# Reshaping a nanobody against a response regulatory domain

Our target was a response regulatory domain-containing protein from unclassified Ignavibacteria.

Target sequence: MNILIVDDSPQIRINLKKFLSEIKGINVSGEAESSGDAVELINKIKPELIILDVELKNSSGFDVLKYVKKNMHSIVIMFTNHSSGYKNKAQAERADFFFDKTTELDKLLTTIKDLI

Starting nanobody, numbered sequentially rather than by an antibody scheme: EVQLVESGGGLVQPGGSLRLSCAASGRTRLINIMAWFRQAPGQEREFVAGINKGGSNILYADSVRGRFTNSRDNSKNTLYLQMNSLRAEDTAVYYCAARPGNFDDVLTDEDDYTYWGQGTLVTVSS

Structure prediction before any mutation:
Amino acid sequence: MNILIVDDSPQIRINLKKFLSEIKGINVSGEAESSGDAVELINKIKPELIILDVELKNSSGFDVLKYVKKNMHSIVIMFTNHSSGYKNKAQAERADFFFDKTTELDKLLTTIKDLI
Amino acid sequence: EVQLVESGGGLVQPGGSLRLSCAASGRTRLINIMAWFRQAPGQEREFVAGINKGGSNILYADSVRGRFTNSRDNSKNTLYLQMNSLRAEDTAVYYCAARPGNFDDVLTDEDDYTYWGQGTLVTVSS
């Protein structure tokens, strides 16, 4: 299962790759920090799953979400801070899953294992 | 991978009743929304009813409200559609659909559903 990580924090991307490396059957195929870079990679690698932050470098993860839901069949997991402020919009824009970075890392990892 | 298998279709007279079942198997833990769609000959596939995993959100198309009851048995991973007061316009192939996620809103666009059954035919004819 090919995974794209979209987050403008190098530390978050490093930690996610570390935890994901312990899960058999997945490959982190790319990383992006902005919506423009993410869309370009999505078209190139066609990931099966996208871990997507809302707040990106000079851009919004909601732009990535809208692109994917119009053009691709990827599963989109929103993974973000300030989750209560974004959850309704993520639902309205048809994200598949929504998890808080502060409290729900274990739920994110369990979900990815179940999707393999 | 999730597999959906519908059953319970058949021929029934107007005013009659049928109960459809959809058995889900495979990696069902992540399925939150299950729904029924139907397609009459020459028509687009349309939403009929949907229900979230907890049963707190149940949505019906206006054309079936009050006549159809959507329910779910999570211990059997099975979705049900009780169809009462059937009419000729209810004649269609009925499809079970499922969506993974942790959101509870029932969606009515078929493009929002990831997994599909093969369908079961319901014919309402006098």
């Amino acid at each position: 299962m090919n995974i794209l990580i979209v987050d403008d924090s190098p530390q978050i991307r490093i930690n996610l790759k570390k935890f994901l490396s312990e899960i058999k059957g997945i490959n982190v195929s790319g990383e992006a920090e902005s919506s423009g870079d993410a869309v370009e990679l999505i078209n190139k690698i066609k990931p099966e799953l996208i871990i997507l932050d809302v707040e990106l470098k000079n851009s919004s993860g909601f732009d990535v979400l809208k692109y994917v839901k119009k053009n691709m069949h990827s599963i989109v997991i929103m993974f973000t801070n300030h989750s209560s402020g974004y959850k309704n919009k993520a639902q309205a824009e048809r994200a598949d899953f929504f998890f808080d970075k502060t409290t729900e890392l274990d739920k994110l990892l369990t979900t990815i294992k179940d999707l393999i | 991978e999730v597999q959906l298998v519908e059953s319970g279709g058949g021929l029934v007279q107007p005013g009659g009743s049928l109960r459809l079942s959809c058995a889900a198997s495979g990696r069902t833990r992540l399925i939150n929304i299950m729904a029924w769609f139907r397609q009459a000959p020459g028509q687009e596939r349309e939403f009929v009813a949907g229900i979230n995993k907890g049963g707190s959100n149940i949505l019906y198309a206006d054309s079936v409200r009050g006549r159809f009851t959507n329910s779910r048995d999570n211990s059997k991973n099975t979705l049900y559609l009780q169809m009462n007061s059937l009419r000729a316009e209810d004649t269609a192939v009925y499809y079970c659909a499922a969506r993974p996620g942790n959101f509870d809103d029932v969606l009515t666009d078929e493009d929002d559903y990831t997994y599909w059954g093969q369908g079961t035919l319901v014919t309402v004819s006098s």

Every structure and outcome here came from computation, and no affinity was measured.

## Round 1: G54S and T114Y

We began with two replacements in the nanobody, G54S in CDR2 and T114Y in CDR3. Neither Gly54 nor Thr114 had a steady contact with the target.

Computed binding went up, and the pair became the current lead. Ser54 still made no lasting contact, but Tyr114 hydrogen-bonded to the target's Lys69, Asp96 and Ser74 backbone, and packed against His73, Ile75 and Asp96. A long ring with a polar tip suits such a mixed surface, so tyrosine was the likelier contributor, though it was not tested alone.

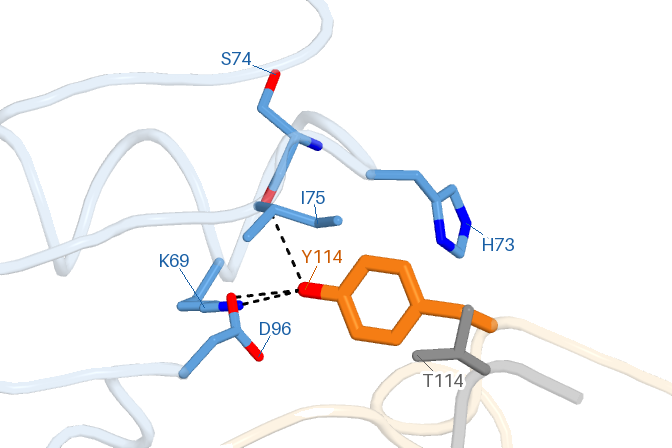
T114Y beside the target's Lys69, His73, Ser74, Ile75 and Asp96, with the old side chain gray, the new one orange and target residues blue. These views use one predicted model apiece and draw its polar contacts as dashes; some don't hold up in repeat predictions, and the text doesn't count them.

## Round 2: D105S and Y114I

Next came two CDR3 replacements, D105S and Y114I. Asp105 had hydrogen-bonded to and packed against the target's Gln91, while Tyr114 reached Lys69, Asp96 and their neighbors.

This design was predicted to bind far worse. Ser105 kept a hydrogen bond to Gln91, but Ile114 touched only the target's Ile75, and the nanobody's Arg99 lost its bonds to the backbone of Arg94 and Ala95. Isoleucine cannot supply tyrosine's hydrogen bonds, which may explain much of the drop, although either replacement could have contributed.

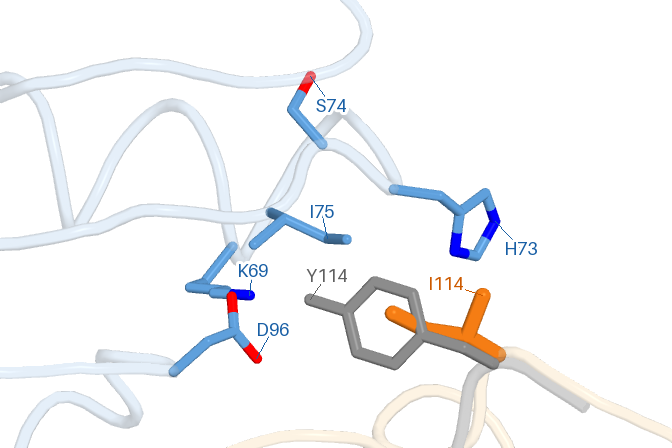
Y114I with the target's Lys69, His73, Ser74, Ile75 and Asp96.

## Round 3: D105P and Y114E

The same positions then received D105P and Y114E, again replacing the aspartate on the target's Gln91 and the tyrosine by Lys69 and Asp96.

Computed binding fell sharply. The complex could not be placed reliably, leaving us no contacts to read. Proline might have distorted the loop, or glutamate might have been repelled by the target's Asp96, but both are conjecture.

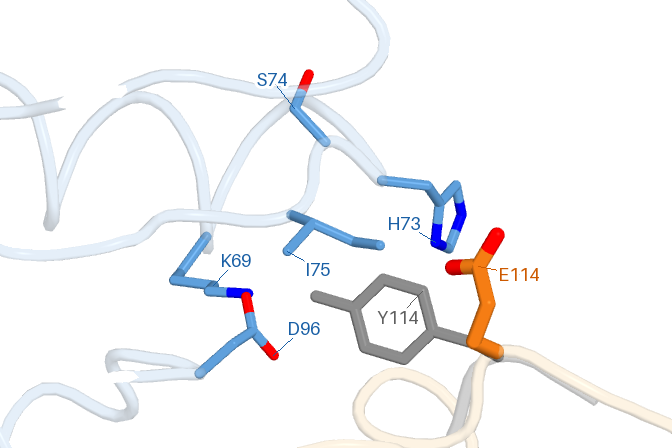
Y114E with the target's Lys69, His73, Ser74, Ile75 and Asp96.

## Round 4: F103L

In CDR3, F103L replaced a ring that lay against the target's Lys87, Ala90, Gln91 and the stretch from Ala95 to Phe98.

Predicted binding was about the same, and the current lead stayed. Leu103 still packed on Lys87, Gln91, Ala95 and Phe98. Meanwhile the nanobody's Asp104 backbone bonded to Gln91, and its Leu107 settled against Arg94. Leucine apparently covered enough of this patch, perhaps helped by those neighbors.

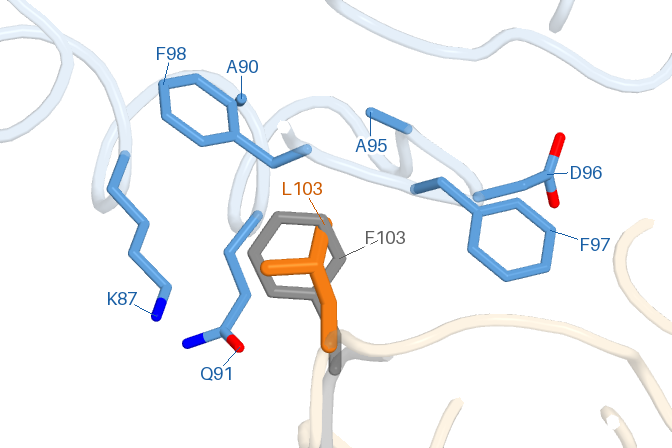
F103L among the target's Lys87, Ala90, Gln91 and Ala95 to Phe98.

## Round 5: G101S

Nearby in CDR3, G101S added a side chain where glycine had only grazed the target's Asp96 and Phe97.

The nanobody was predicted to bind better, so Ser101 joined the current lead. It hydrogen-bonded to the backbone of Asp96. Elsewhere, the nanobody's Arg27 gained a bond to the backbone of Lys113, Pro100 reached Leu115, and Leu107 packed on Arg94. A small hydroxyl group plausibly secured the loop without crowding it.

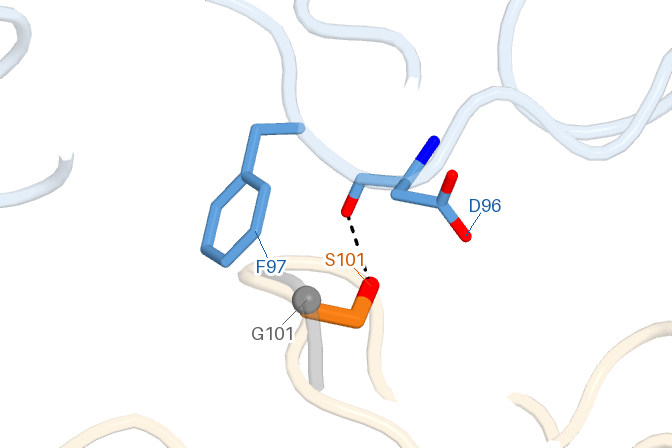
G101S next to the target's Asp96 and Phe97.

## Round 6: R29Q and F103Y

This round combined R29Q in CDR1 with F103Y in CDR3. Arg29 had formed a salt bridge with the target's Asp114, and Phe103 had covered the patch between Lys87 and Phe98.

Computed binding went down. Gln29 met Asp114 through a hydrogen bond and packing. Tyr103 bonded to the backbone of Lys87 and Gln91 but no longer packed on Ala90 or Phe97, and the nanobody's Leu107 left Arg94. The hydroxyl may have shifted the ring, or the lost charge may have mattered; the pair could not tell us which.

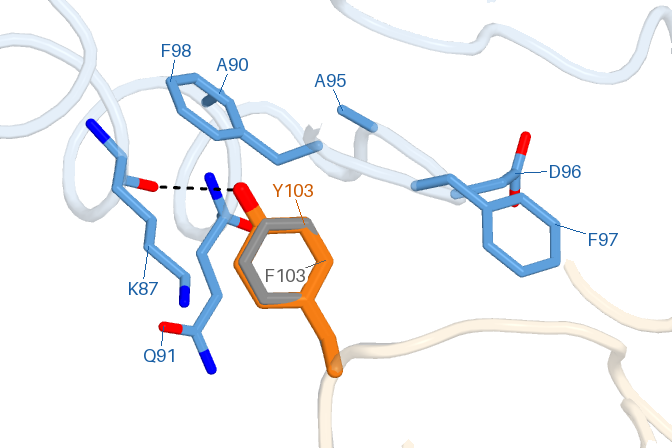
F103Y among the target's Lys87, Ala90, Gln91 and Ala95 to Phe98.

## Round 7: K53R

Over in CDR2, K53R exchanged one positive side chain for another. Lys53 had no stable contact with the target.

Computed binding hardly moved, and we kept the current lead. Arg53 also stayed clear of the target. The nanobody's Asp112 gained a salt bridge to Lys69 and its Tyr114 stopped packing on Ser74, but a conservative change away from the interface probably had little to act on.

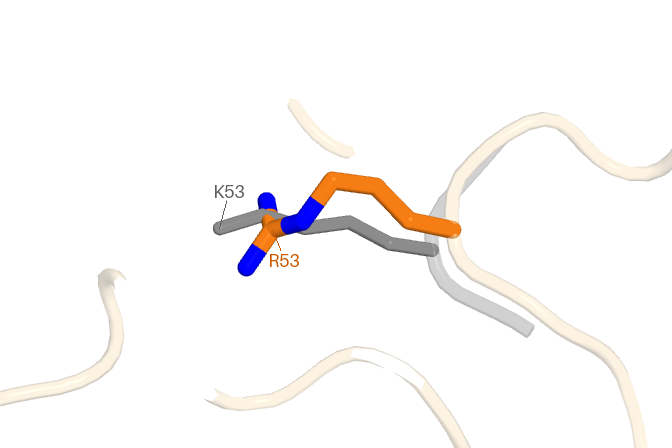
K53R, with no target residue close enough to be drawn.

## Round 8: S101V

Back in CDR3, S101V replaced the serine that bonded to the backbone of the target's Asp96.

The result was a large fall in computed binding. Val101 packed on Asp96 without the hydrogen bond, and the nanobody's Phe103 lost touch with Phe97. Glycine had lacked that bond too, so its absence was probably only part of the story. Valine's branched, nonpolar bulk likely crowded a place where the chains ran close together.

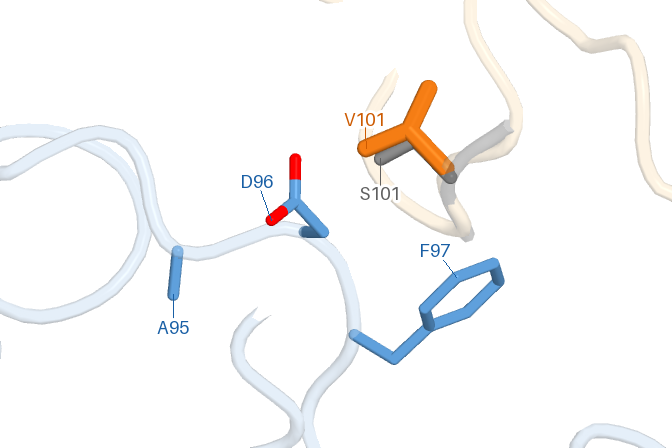
S101V next to the target's Ala95, Asp96 and Phe97.

## Round 9: P100A

One position earlier, P100A removed a proline that rested on the target's Phe97 and Leu115.

This variant was predicted to bind worse. Ala100 kept Phe97 but fell short of Leu115. Proline probably offered both a compact hydrophobic surface and a restraint on the CDR3 backbone, and alanine provided less of each.

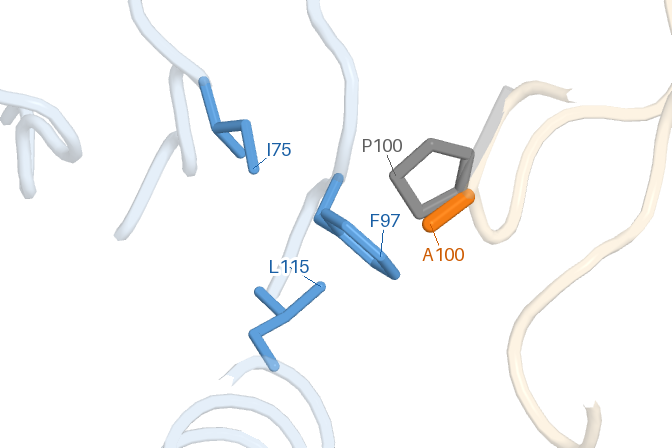
P100A near the target's Ile75, Phe97 and Leu115.

## Round 10: L107W

Farther along CDR3, L107W enlarged a side chain that packed against the target's Arg94.

Down went computed binding. Trp107 still packed on Arg94 and found no additional partner. Tryptophan often stacks well with arginine, and the contacts did not explain the loss.

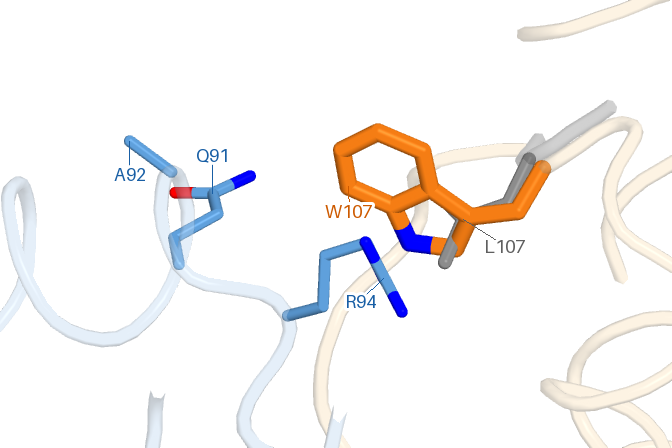
L107W near the target's Gln91, Ala92 and Arg94.

## Round 11: R99L and D111Y

Two charged CDR3 residues changed together in R99L and D111Y. Arg99 had formed a salt bridge with the target's Asp96 and bonded to the backbone of Arg94 and Ala95, despite lying near the like-charged Lys69. Asp111 had made a backbone hydrogen bond to the target's His73.

The pair was predicted to bind much worse. Leu99 only brushed Asp96, and Tyr111 scarcely reached His73. The nanobody's Tyr114 also lost its bonds to Lys69 and Ser74, and Leu107 came off Arg94. Arginine's polar network was probably worth more than any relief from repulsion, though the two replacements were never separated.

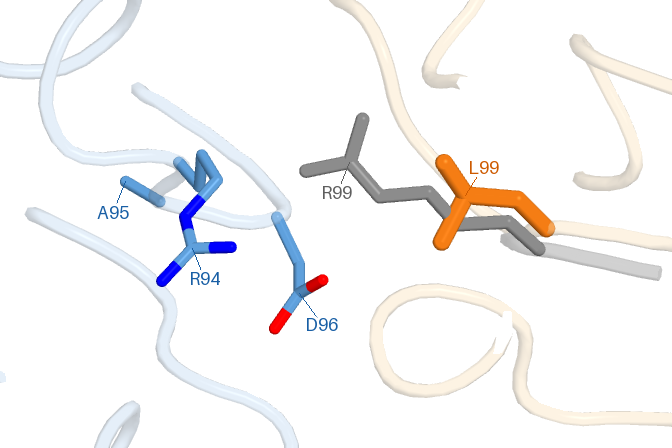
R99L beside the target's Arg94, Ala95 and Asp96.

## Round 12: F103I

With F103I we returned to the CDR3 phenylalanine spanning the target's Lys87, Ala90, Gln91 and Ala95 to Phe98.

Computed binding declined. Ile103 packed only on Gln91 and Ala95, although the nanobody's Asp112 picked up a salt bridge to Lys69. Recall that leucine, with the same atoms, had still reached Lys87 and Phe98. Isoleucine branches closer to the backbone, which suggests that shape and reach mattered along with hydrophobicity.

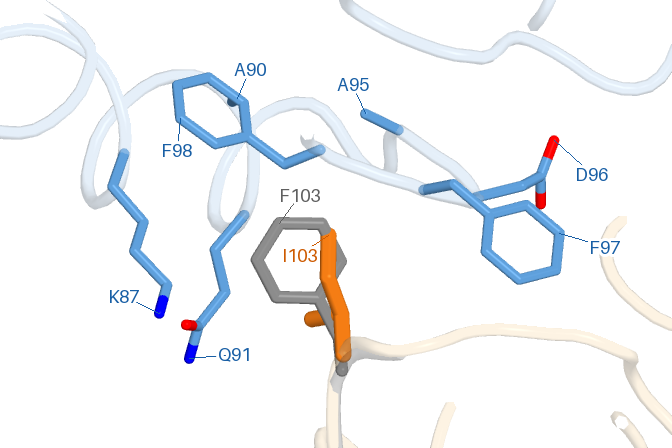
F103I among the target's Lys87, Ala90, Gln91 and Ala95 to Phe98.

## Round 13: P100Y

P100Y put an aromatic ring in place of the CDR3 proline lying on the target's Phe97 and Leu115.

Here the design was predicted to bind far worse. Tyr100 touched both residues, but other nanobody contacts gave way: Arg27 with the Lys113 backbone, Leu107 with Arg94, and Tyr114 with the Ser74 backbone. The larger ring may have wedged the partners apart. Taken with alanine, this suggested that proline's size and rigidity suited the site.

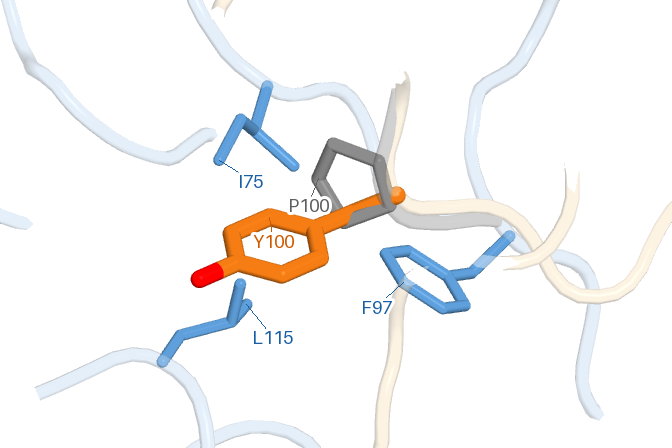
P100Y near the target's Ile75, Phe97 and Leu115.

## Round 14: L30A

In CDR1, L30A shortened a leucine that packed on the target's Phe97, Thr111, Asp114 and Leu115.

Computed binding rose, and this became the current lead. Ala30 touched only Leu115. The nanobody's Arg29 lost its salt bridge to Asp114, while its Asp112 gained one to Lys69. Trimming the leucine may have let the loops settle more comfortably, but the contacts alone did not account for the gain.

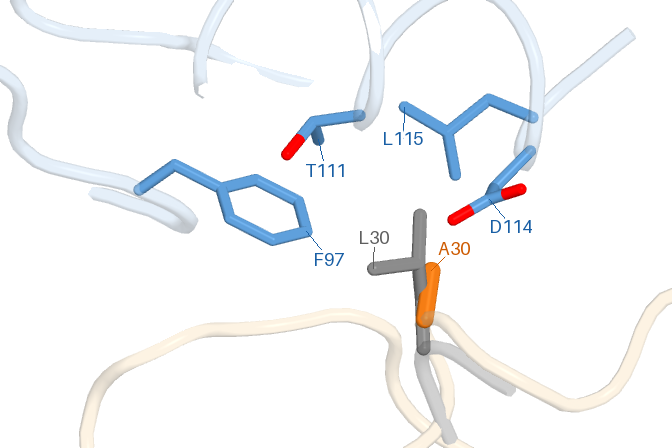
L30A near the target's Phe97, Thr111, Asp114 and Leu115.

## Round 15: A30F and F103K

A30F replaced the CDR1 alanine touching the target's Leu115, and F103K replaced the CDR3 ring on the patch between Lys87 and Phe98.

Computed binding dropped steeply, and no trustworthy arrangement of the complex emerged. Phenylalanine may have crowded position 30, or lysine may have brought a charge onto a largely nonpolar patch beside the target's Lys87. We could not assign the loss to either.

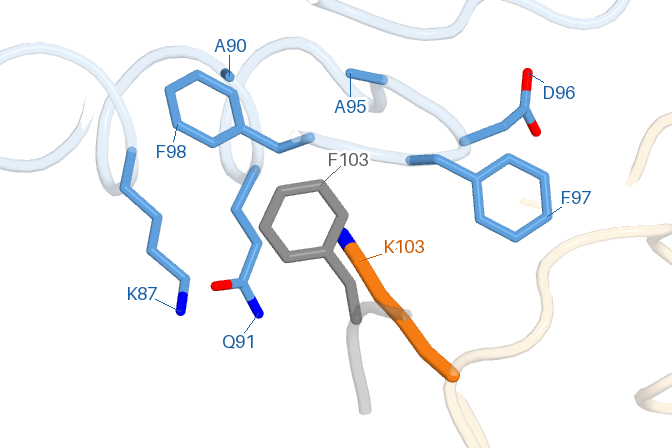
F103K with the target's Lys87, Ala90, Gln91 and Ala95 to Phe98.

## What this target asks of a binder

The best design came from round 14 and carried L30A, G54S, G101S and T114Y. It was predicted to bind far better than the starting nanobody, with a confidently modelled interface.

Final sequence: EVQLVESGGGLVQPGGSLRLSCAASGRTRAINIMAWFRQAPGQEREFVAGINKSGSNILYADSVRGRFTNSRDNSKNTLYLQMNSLRAEDTAVYYCAARPSNFDDVLTDEDDYYYWGQGTLVTVSS

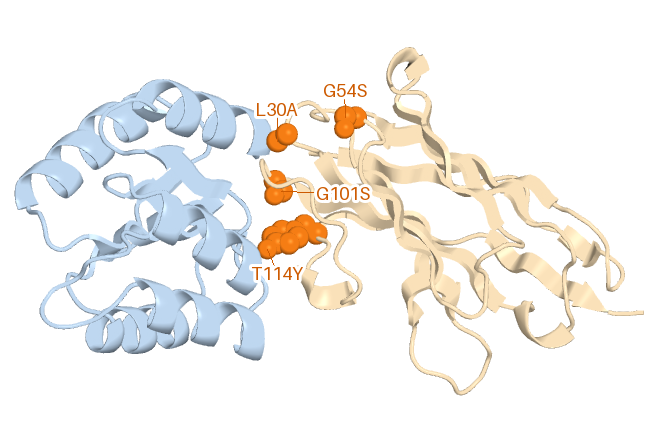
The final complex, with the target pale blue, the nanobody pale orange and side chains that differ from the start as orange spheres.

The predictions favored a CDR3 fitted closely to the target's Arg94 to Phe98. That meant a compact, rigid proline at nanobody position 100, a small hydrogen-bonding serine at 101, and a far-reaching hydrophobic side chain at 103, either phenylalanine or leucine. Asn102, never varied, bonded to the backbone of the target's Asp96 and Phe98.

Around that core, the favored designs kept Arg99 for the target's Asp96, and Tyr114 for Lys69, Ser74 and Asp96, although both were changed only in pairs. The nanobody's Asp105 met Gln91, Leu107 lay on Arg94, and Asp112 bridged to Lys69 and Arg94. In CDR1, Arg27 held the backbone at the target's C-terminal end, and a small alanine was preferred to leucine at 30. The CDR2 positions tested made no steady contact.

The predictions argued against valine at 101, isoleucine at 103, tryptophan at 107, and alanine or tyrosine at 100. More tentatively, they discouraged stripping the polar groups from 99 and 114, or combining bulk at 30 with charge at 103.